A nanobody against thioredoxin from Oscillospiraceae

Target, thioredoxin: MIVNLDKNSFKTAIQSEKPILVDFWASWCAPCMMQGEILHQLDEKYPDLQIGKVNVDENRELAMQFRVDSIPTMILFKNNKPLELLIGLRPTDALLELFKKHGASV

Starting nanobody (VHH): EVQLVESGGGLVQAGGSLRLFCAASGFTVSDYLMAWLRQAPGKRREWVALIFPKGVTEYADSVKDRFTISRDNAKNTVSLQMNSLKPEDTAIYFCARVDTTNDVLWGQGTQVTVSS

This is the structural model for those sequences.
């Protein structure tokens, strides 16, 4: 499932006992749009994986809080803890490996 | 200087095949994420295929199993083999070097026209 997150929904989402991958993006960022399509394909094949999207132009405080200095950046959270930091575009298999590492059934 | 030049476009009948080439100068293609994108008339530019520095490939669903991205490190080129072409594949095809953050270097594009 892919959900758009703001400051309030982000706080709730990262508390999940299941891993959630949060993608920090912007519409002017071509690599972010490429990553977004890869995430959409991943979600179609594995709909139980949790994916959140944070638009950095609409959520500058969140981007600053997590020191997101470049985009796309993805952070995997579980139980309110950041577990993985991915700077830049990543292929499907790399994302699946991180979900499996942190307890997702794929 | 850093440059990408596409070639190999043209007119082809539906069901046919075509191979596009992208010649890179000023950098080594295997050091970067390389991509093919396309833009059909009146549509936004859309992603087609990616090849990562380590060789992993990704494809848009619309071209999966029909198109193959590859590279030739000796010639410093990236290519796109397009099989089972459909009229919907008609577009300008662009080669791109993708920085893993937010920078993209574009080629000039090559026209592919698929007649029914």
């Amino acid at each position: 499932m892919i959900v758009n997150l703001d400051k309030n929904s982000f706080k709730t989402a990262i508390q999940s006992e299941k891993p959630i991958l949060v993608d920090f993006w912007a519409s002017w960022c071509a690599p972010c749009m490429m990553q977004g399509e890869i995430l959409h394909q991943l979600d179609e094949k594995y709909p139980d994986l949790q994916i959140g999207k944070v638009n950095v132009d609409e959520n500058r405080e969140l981007a600053m809080q997590f020191r997101v200095d470049s985009i796309p950046t993805m952070i995997l959270f579980k139980n309110n803890k950041p577990l993985e930091l991915l700077i830049g575009l990543r292929p499907t298999d790399a994302l699946l490996e991180l979900f499996k590492k942190h307890g997702a059934s794929v | 200087e850093v440059q990408l030049v596409e070639s190999g476009g043209g007119l082809v009948q539906a069901g046919g095949s075509l191979r596009l080439f992208c010649a890179a100068s000023g950098f080594t293609v295997s050091d970067y994420l390389m991509a093919w994108l396309r833009q059909a008339p009146g549509k936004r530019r859309e992603w087609v295929a990616l090849i990562f520095p380590k060789g992993v490939t990704e494809y848009a669903d619309s071209v999966k199993d029909r198109f193959t991205i590859s590279r030739d490190n000796a010639k410093n080129t990236v290519s796109l083999q397009m099989n089972s072409l459909k009229p919907e594949d008609t577009a300008i095809y662009f080669c791109a070097r993708v920085d893993t953050t937010n920078d993209v270097l574009w080629g000039q594009g090559t026209q592919v026209t698929v007649s029914s």

The site on thioredoxin combines a helical face, carrying P31, M34, E37, I38 and Q41, with neighbouring loops at W28, D69 to I71, and G88 to P91. At the start, the nanobody's framework residues L37 and W47 lie against the helical face, CDR1 and CDR2 cover the region around target L89 and P91, and CDR3 rests on target P31. Residues are numbered sequentially along each chain, not by an antibody scheme. All structures and changes in binding described here are computed, not measured. Each mutant is compared with the parent sequence, meaning the best design up to that point.

With F52→V in CDR2, predicted binding is reduced. The phenylalanine ring lies across target L89, R90 and P91, and valine is probably too short to span them. The mutant cannot be placed reliably on the target, so its own contacts are unknown.

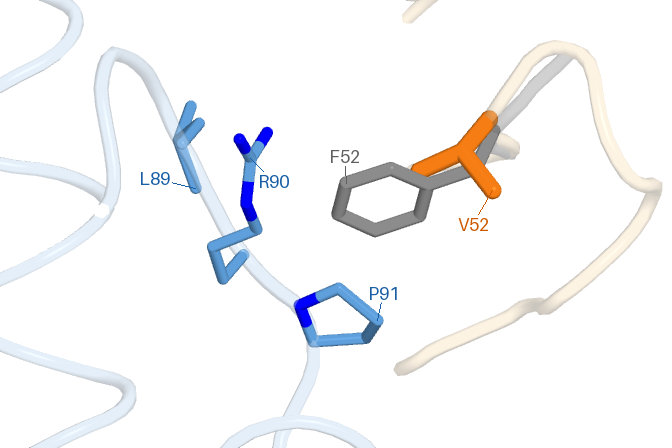
F52→V laid onto the parent's pose, with the old side chain in gray, the new one in orange, and target L89, R90 and P91 in blue. These views use one predicted model apiece and draw its polar contacts as dashes; the description keeps to bonds found in a majority of the models.

L50→K, also in CDR2, scores far below the parent sequence. The leucine only grazes target M34 and I38, but both are nonpolar, and burying a charge beside them is likely to be costly. No dependable binding geometry emerges for the lysine mutant.

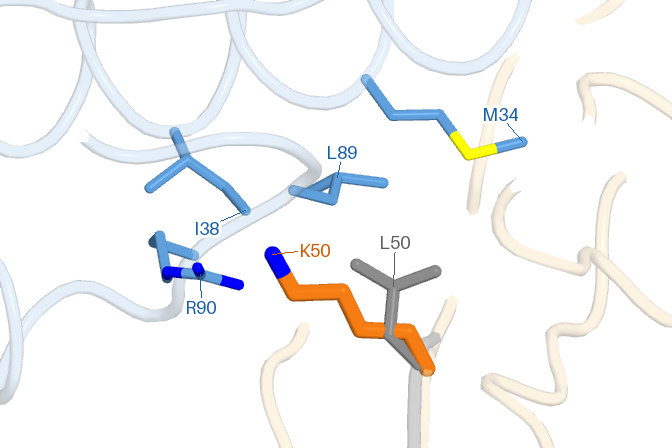
L50→K laid onto the parent's pose, beside target M34, I38, L89 and R90.

E58→L/T101→M is predicted to bind more weakly. In CDR2, E58 rests on target P91 and hydrogen bonds to the backbone and side chain of T92, while T101 in CDR3 only brushes the target around C29 and I71. A leucine side chain cannot make those bonds, though with two edits and an uncertain pose the cause stays open.

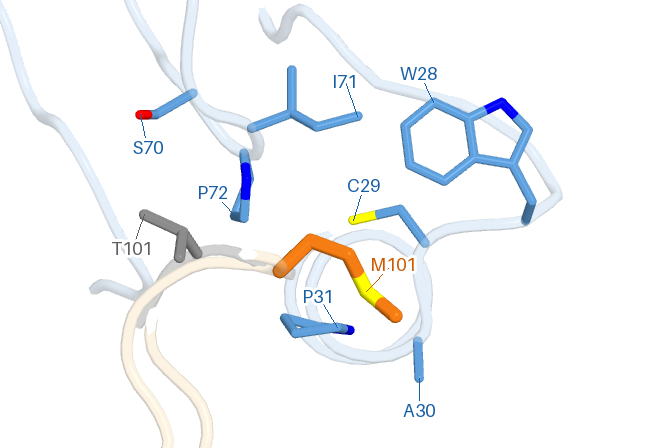
T101→M among target W28 to P31 and S70 to P72.

The CDR3 pair T100→L/V104→Y is expected to reduce affinity. Binder T100 lies at the fringe of target I71, P72 and G88, and binder V104 sits against target P31. Both replacements are larger and might crowd the loop, but the modelled complex is too uncertain to show this.

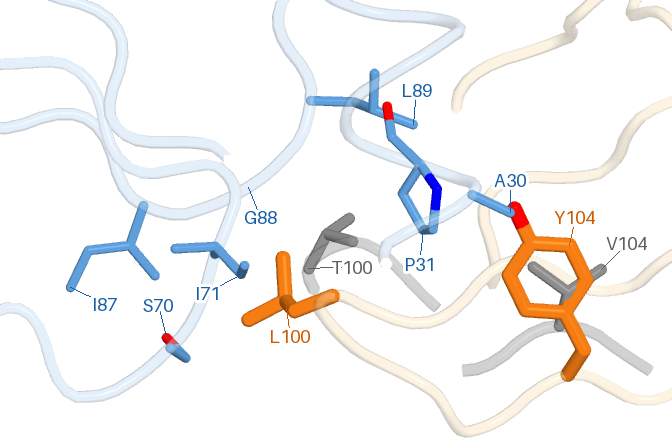
T100→L/V104→Y near target A30, P31, S70, I71 and I87 to L89.

E58→S scores below the parent sequence. Serine can form hydrogen bonds, but it probably lacks the length to lie along target P91 and reach T92 as glutamate does. The mutant's placement is unresolved. Together with the earlier leucine, it suggests that this position needs both reach and a polar tip.

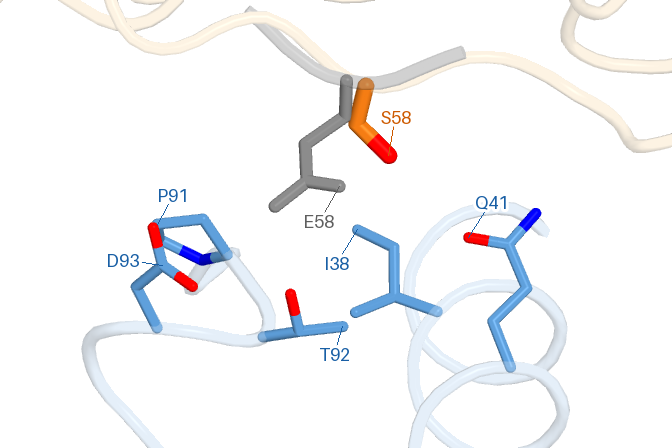
E58→S with target I38, Q41, P91, T92 and D93.

For N102→Q/V104→Y, predicted binding is essentially unchanged, and the parent sequence stays. Binder N102 has only glancing contact with target P31 and I71, whereas glutamine lies against W28 and I71. The tyrosine extends the valine's contact with target P31 to A30 and M34. A tyrosine can therefore fit here, at least alongside Q102, but the wider contact brings no net gain.

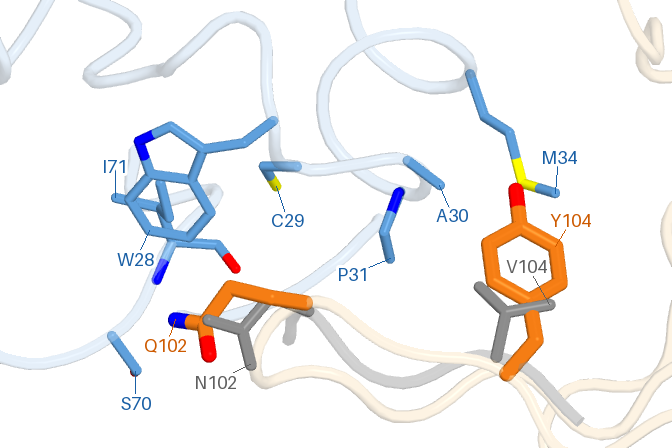
N102→Q/V104→Y against target W28 to P31, M34, S70 and I71.

L50→D/Y59→K is predicted to bind more weakly, and its pose is poorly defined. Aspartate, like lysine before it, would bring a charge close to target M34 and I38. Binder Y59 bonds to target Q41 through its backbone, which lysine could in principle also do. Position 50 is thus the likelier cause, although the edits are not separated.

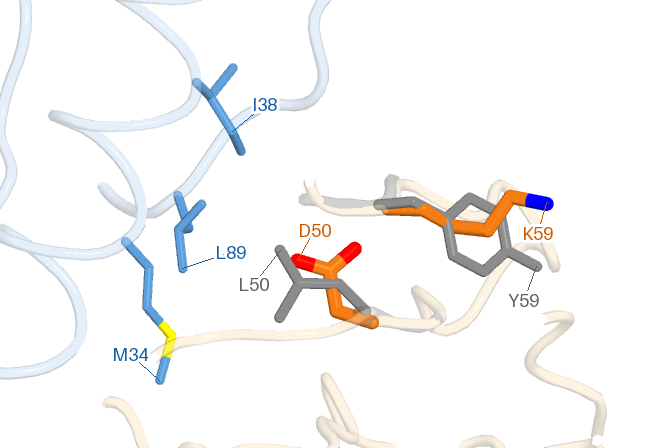
L50→D/Y59→K laid onto the parent's pose, with target M34, I38 and L89.

With D99→E in CDR3, predicted binding is improved, and the mutant becomes the parent sequence. The aspartate just reaches target P31, and the glutamate, one methylene longer, has no persistent partner on the target. The contacts do not explain the gain.

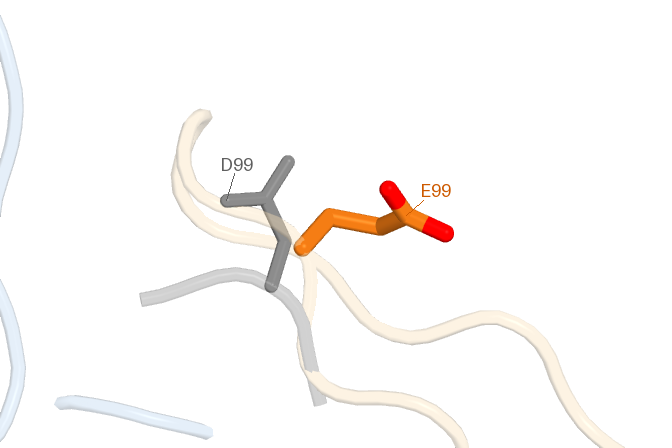
D99→E, with no target residue near enough to be drawn.

L33→I/D103→R scores far above the parent sequence, and both edits are kept. In CDR1, isoleucine meets target L89 as leucine does, and binder L50 now settles against L89 too. In CDR3, the aspartate's faint contact with target P31 gives way to an arginine with no lasting contact. A snugger nonpolar cluster around L89 is a plausible reason, but the charge reversal may also contribute.

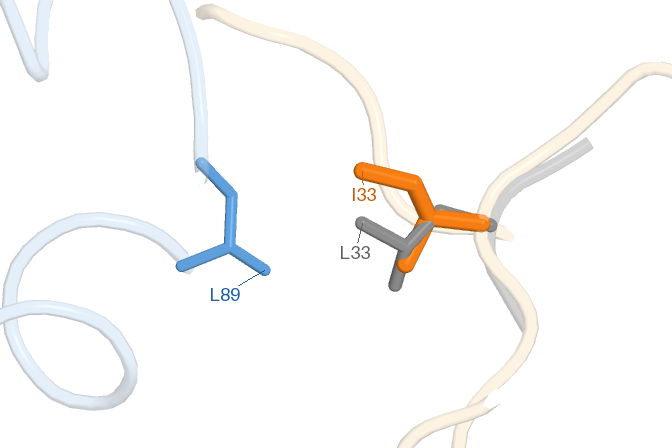
L33→I beside target L89.

V98→Y is expected to reduce affinity greatly. This CDR3 valine fits against target P31 and M34. Tyrosine keeps both contacts and adds L89, yet binder W47 loses target I38 and binder V104 loses target P31. The large ring appears to gain its extra contact by displacing other parts of the interface.

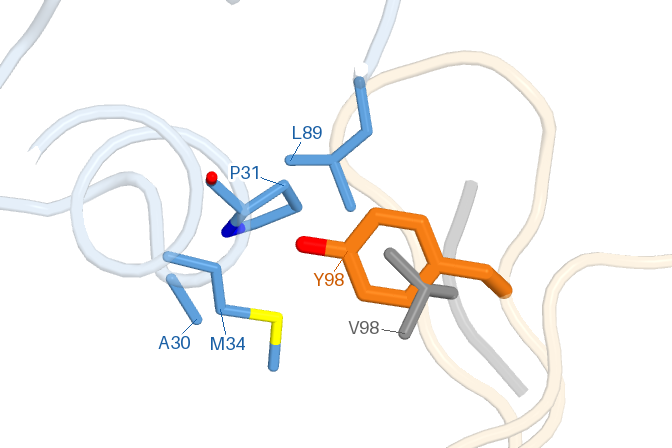
V98→Y among target A30, P31, M34 and L89.

K54→E in CDR2 is predicted to bind more tightly and is carried forward. Neither side chain holds a steady contact with the target. Elsewhere, a hydrogen bond appears between the backbones of binder N102 and target I71, but the contacts do not show how reversing this charge would bring that about.

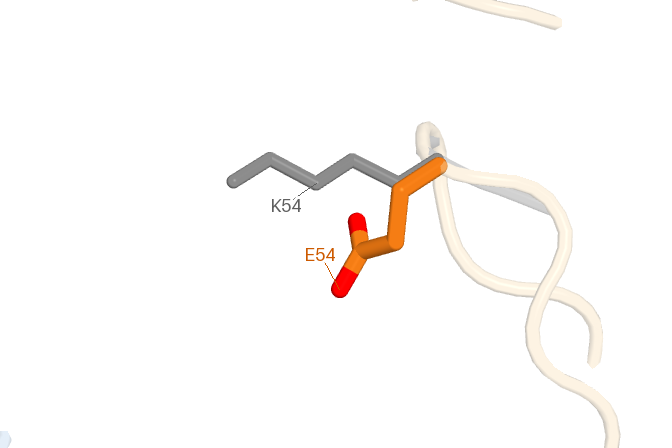
K54→E, with no target residue within drawing range.

T101→N/V104→T scores above the parent sequence and replaces it. Where T101 skims target S70 and I71, asparagine hydrogen bonds to the I71 backbone through both its main chain and its side chain. Threonine at 104 loosens the valine's contact with target P31. Around them, binder N102 gives up target C29 and I71, including its backbone bond, while binder T100 gains target S70 and framework W106 gains target A30. The new anchoring of CDR3 may account for the gain, though neither edit is tested alone.

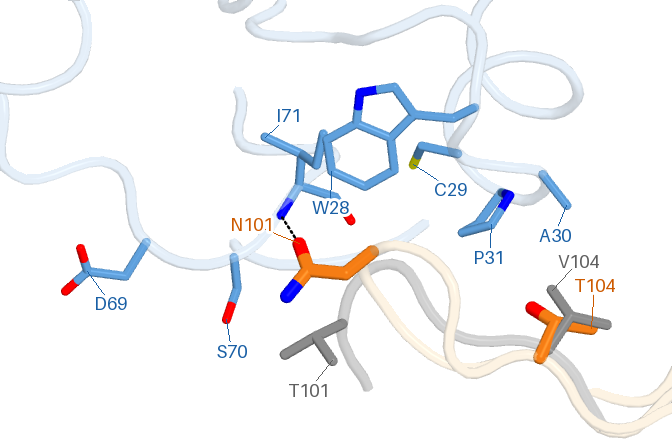
T101→N/V104→T, with the old binder laid onto the new pose, near target W28 to P31 and D69 to I71.

With N101→F, predicted binding is sharply reduced. Phenylalanine retains the main-chain bond to target I71 and lies against W28 and C29, but the side-chain bond is gone, and binder N102 loses target W28. New contacts from binder D61 and T100 do not make up the difference. Nonpolar surface seems a poor substitute for an amide that pairs with the target's backbone.

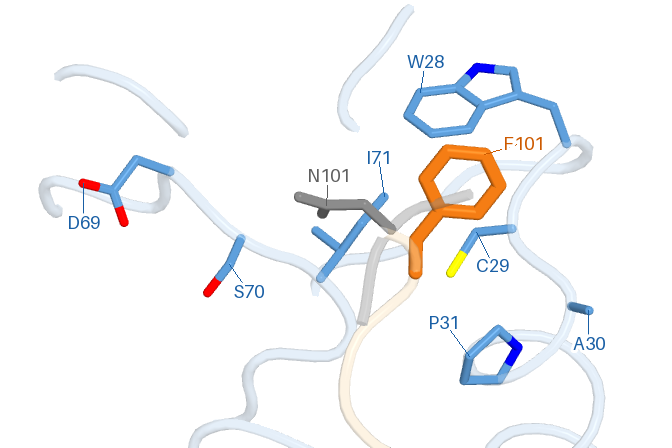
N101→F with target W28 to P31 and D69 to I71.

F52→Q is predicted to bind far more weakly. Glutamine abandons the ring's seat on target L89, R90 and P91, touching I38 and hydrogen bonding to T92 instead. The nanobody shifts, and although its I33 and A35 gain contacts, its L50, V56 and E58 lose target L89, P91 and I38, respectively. As with valine, losing the broad aromatic face seems to unsettle CDR2.

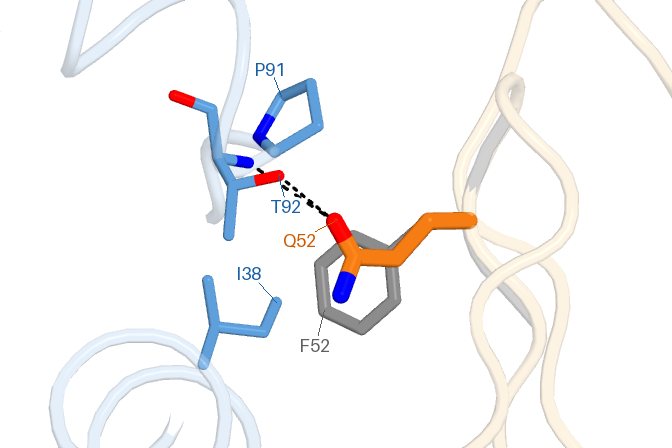
F52→Q, with the old binder laid onto the new pose, beside target I38, P91 and T92.

I33→Y/N101→L scores far below the parent sequence. Tyrosine still meets target L89, but leucine keeps neither of the asparagine's bonds to target I71 and finds no stable partner. Binder T100 and D61 also lose their packing with target S70 and Q41. Release of the CDR3 anchor would agree with the phenylalanine result at 101, though the tyrosine's bulk may add to the cost.

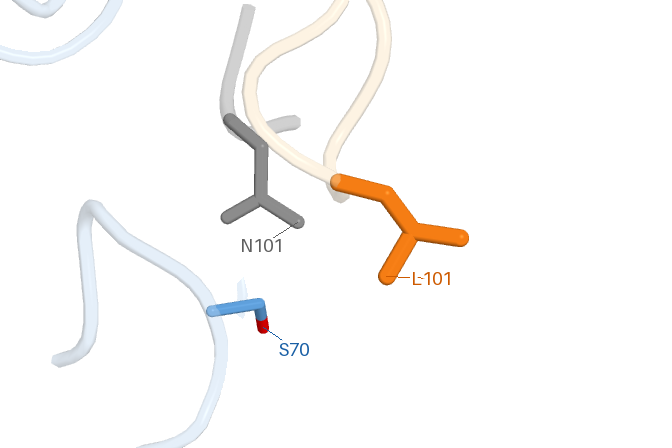
N101→L near target S70, with the old binder laid onto the new pose.

For V98→A/E99→I, a large reduction in affinity is expected. Alanine keeps the valine's contact with target M34 but loses P31, which residue 99 only brushes before and after. Binder A35 and T100 gain contacts, while binder D61 no longer rests on target Q41. With the tyrosine result, this suggests that 98 suits a medium-sized side chain, but removing the charge at 99 could matter too.

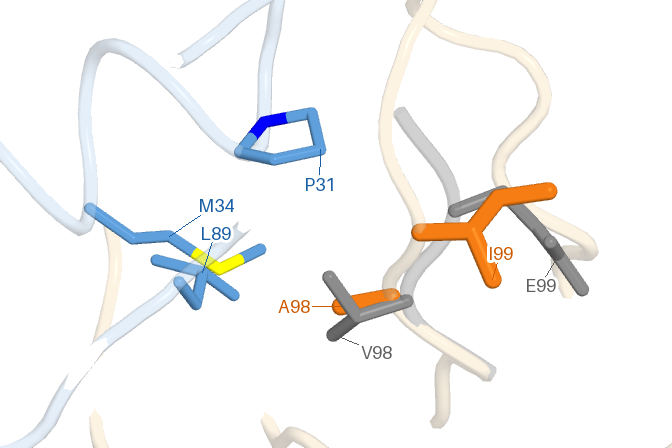
V98→A/E99→I with target P31, M34 and L89.

L50→R is predicted to bind much more weakly. In the parent sequence the leucine lies against target L89, whereas the arginine mutant has no trustworthy pose. Like lysine and aspartate, arginine probably brings a charge into a nonpolar part of the interface where it cannot be well solvated.

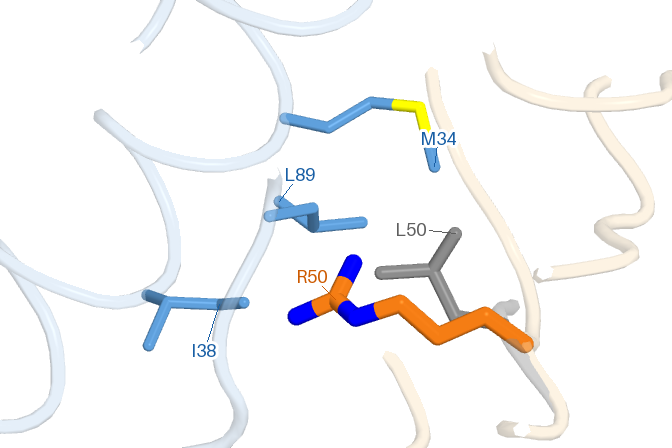
L50→R beside target M34, I38 and L89.

With N102→M, predicted binding is greatly reduced. Asparagine rests against target W28, but methionine makes no consistent contact. Binder N101 picks up target S70 as T100 loses it, and binder W106 leaves target A30. Since glutamine is tolerated in the earlier double mutant, a polar amide here may help CDR3 hold its shape.

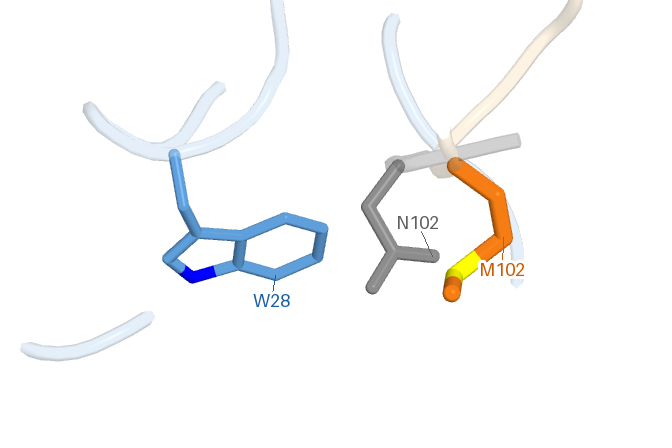
N102→M beside target W28.

The best design overall carries L33→I/K54→E/D99→E/T101→N/D103→R/V104→T. It scores far above the starting nanobody, and its interface is predicted with confidence.

Its sequence: EVQLVESGGGLVQAGGSLRLFCAASGFTVSDYIMAWLRQAPGKRREWVALIFPEGVTEYADSVKDRFTISRDNAKNTVSLQMNSLKPEDTAIYFCARVETNNRTLWGQGTQVTVSS

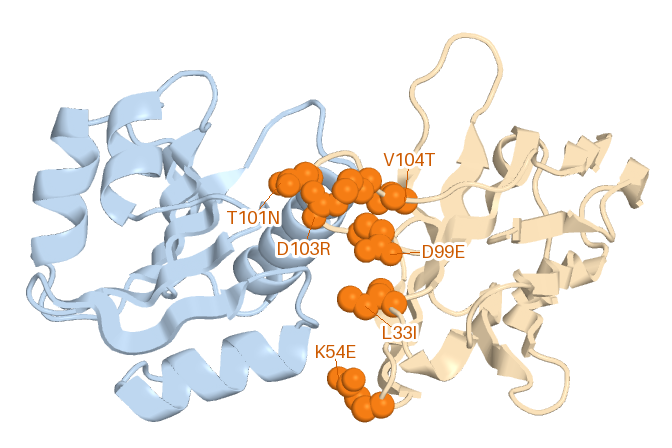
The whole final complex, with the target in pale blue, the binder in pale orange, and side chains that differ from the start as orange spheres.

The predictions favor a binder that covers this target's nonpolar ridge with closely fitted side chains. Binder I33, L50 and the aromatic F52 gather around target L89, with F52 and V56 also covering target P91. A valine-sized residue at 98 fits target P31 and M34, and framework L37 and W47 lie along the helix. On either side, the favored residues are polar and of the right length: glutamate at 58 to reach target T92, asparagine at 101 to pair with the backbone of target I71, and an amide at 102 beside target W28. Glutamates at binder 54 and 99 are also favored, for reasons the contacts do not reveal.

The predictions argue against a charge at binder position 50, a small or polar replacement for the ring at 52, a shortened side chain at 58, a bulky ring at 98, and hydrophobic substitutes for the amides at 101 and 102. Extra contact alone is not expected to enhance affinity, especially when it costs an existing hydrogen bond or a neighbour's packing.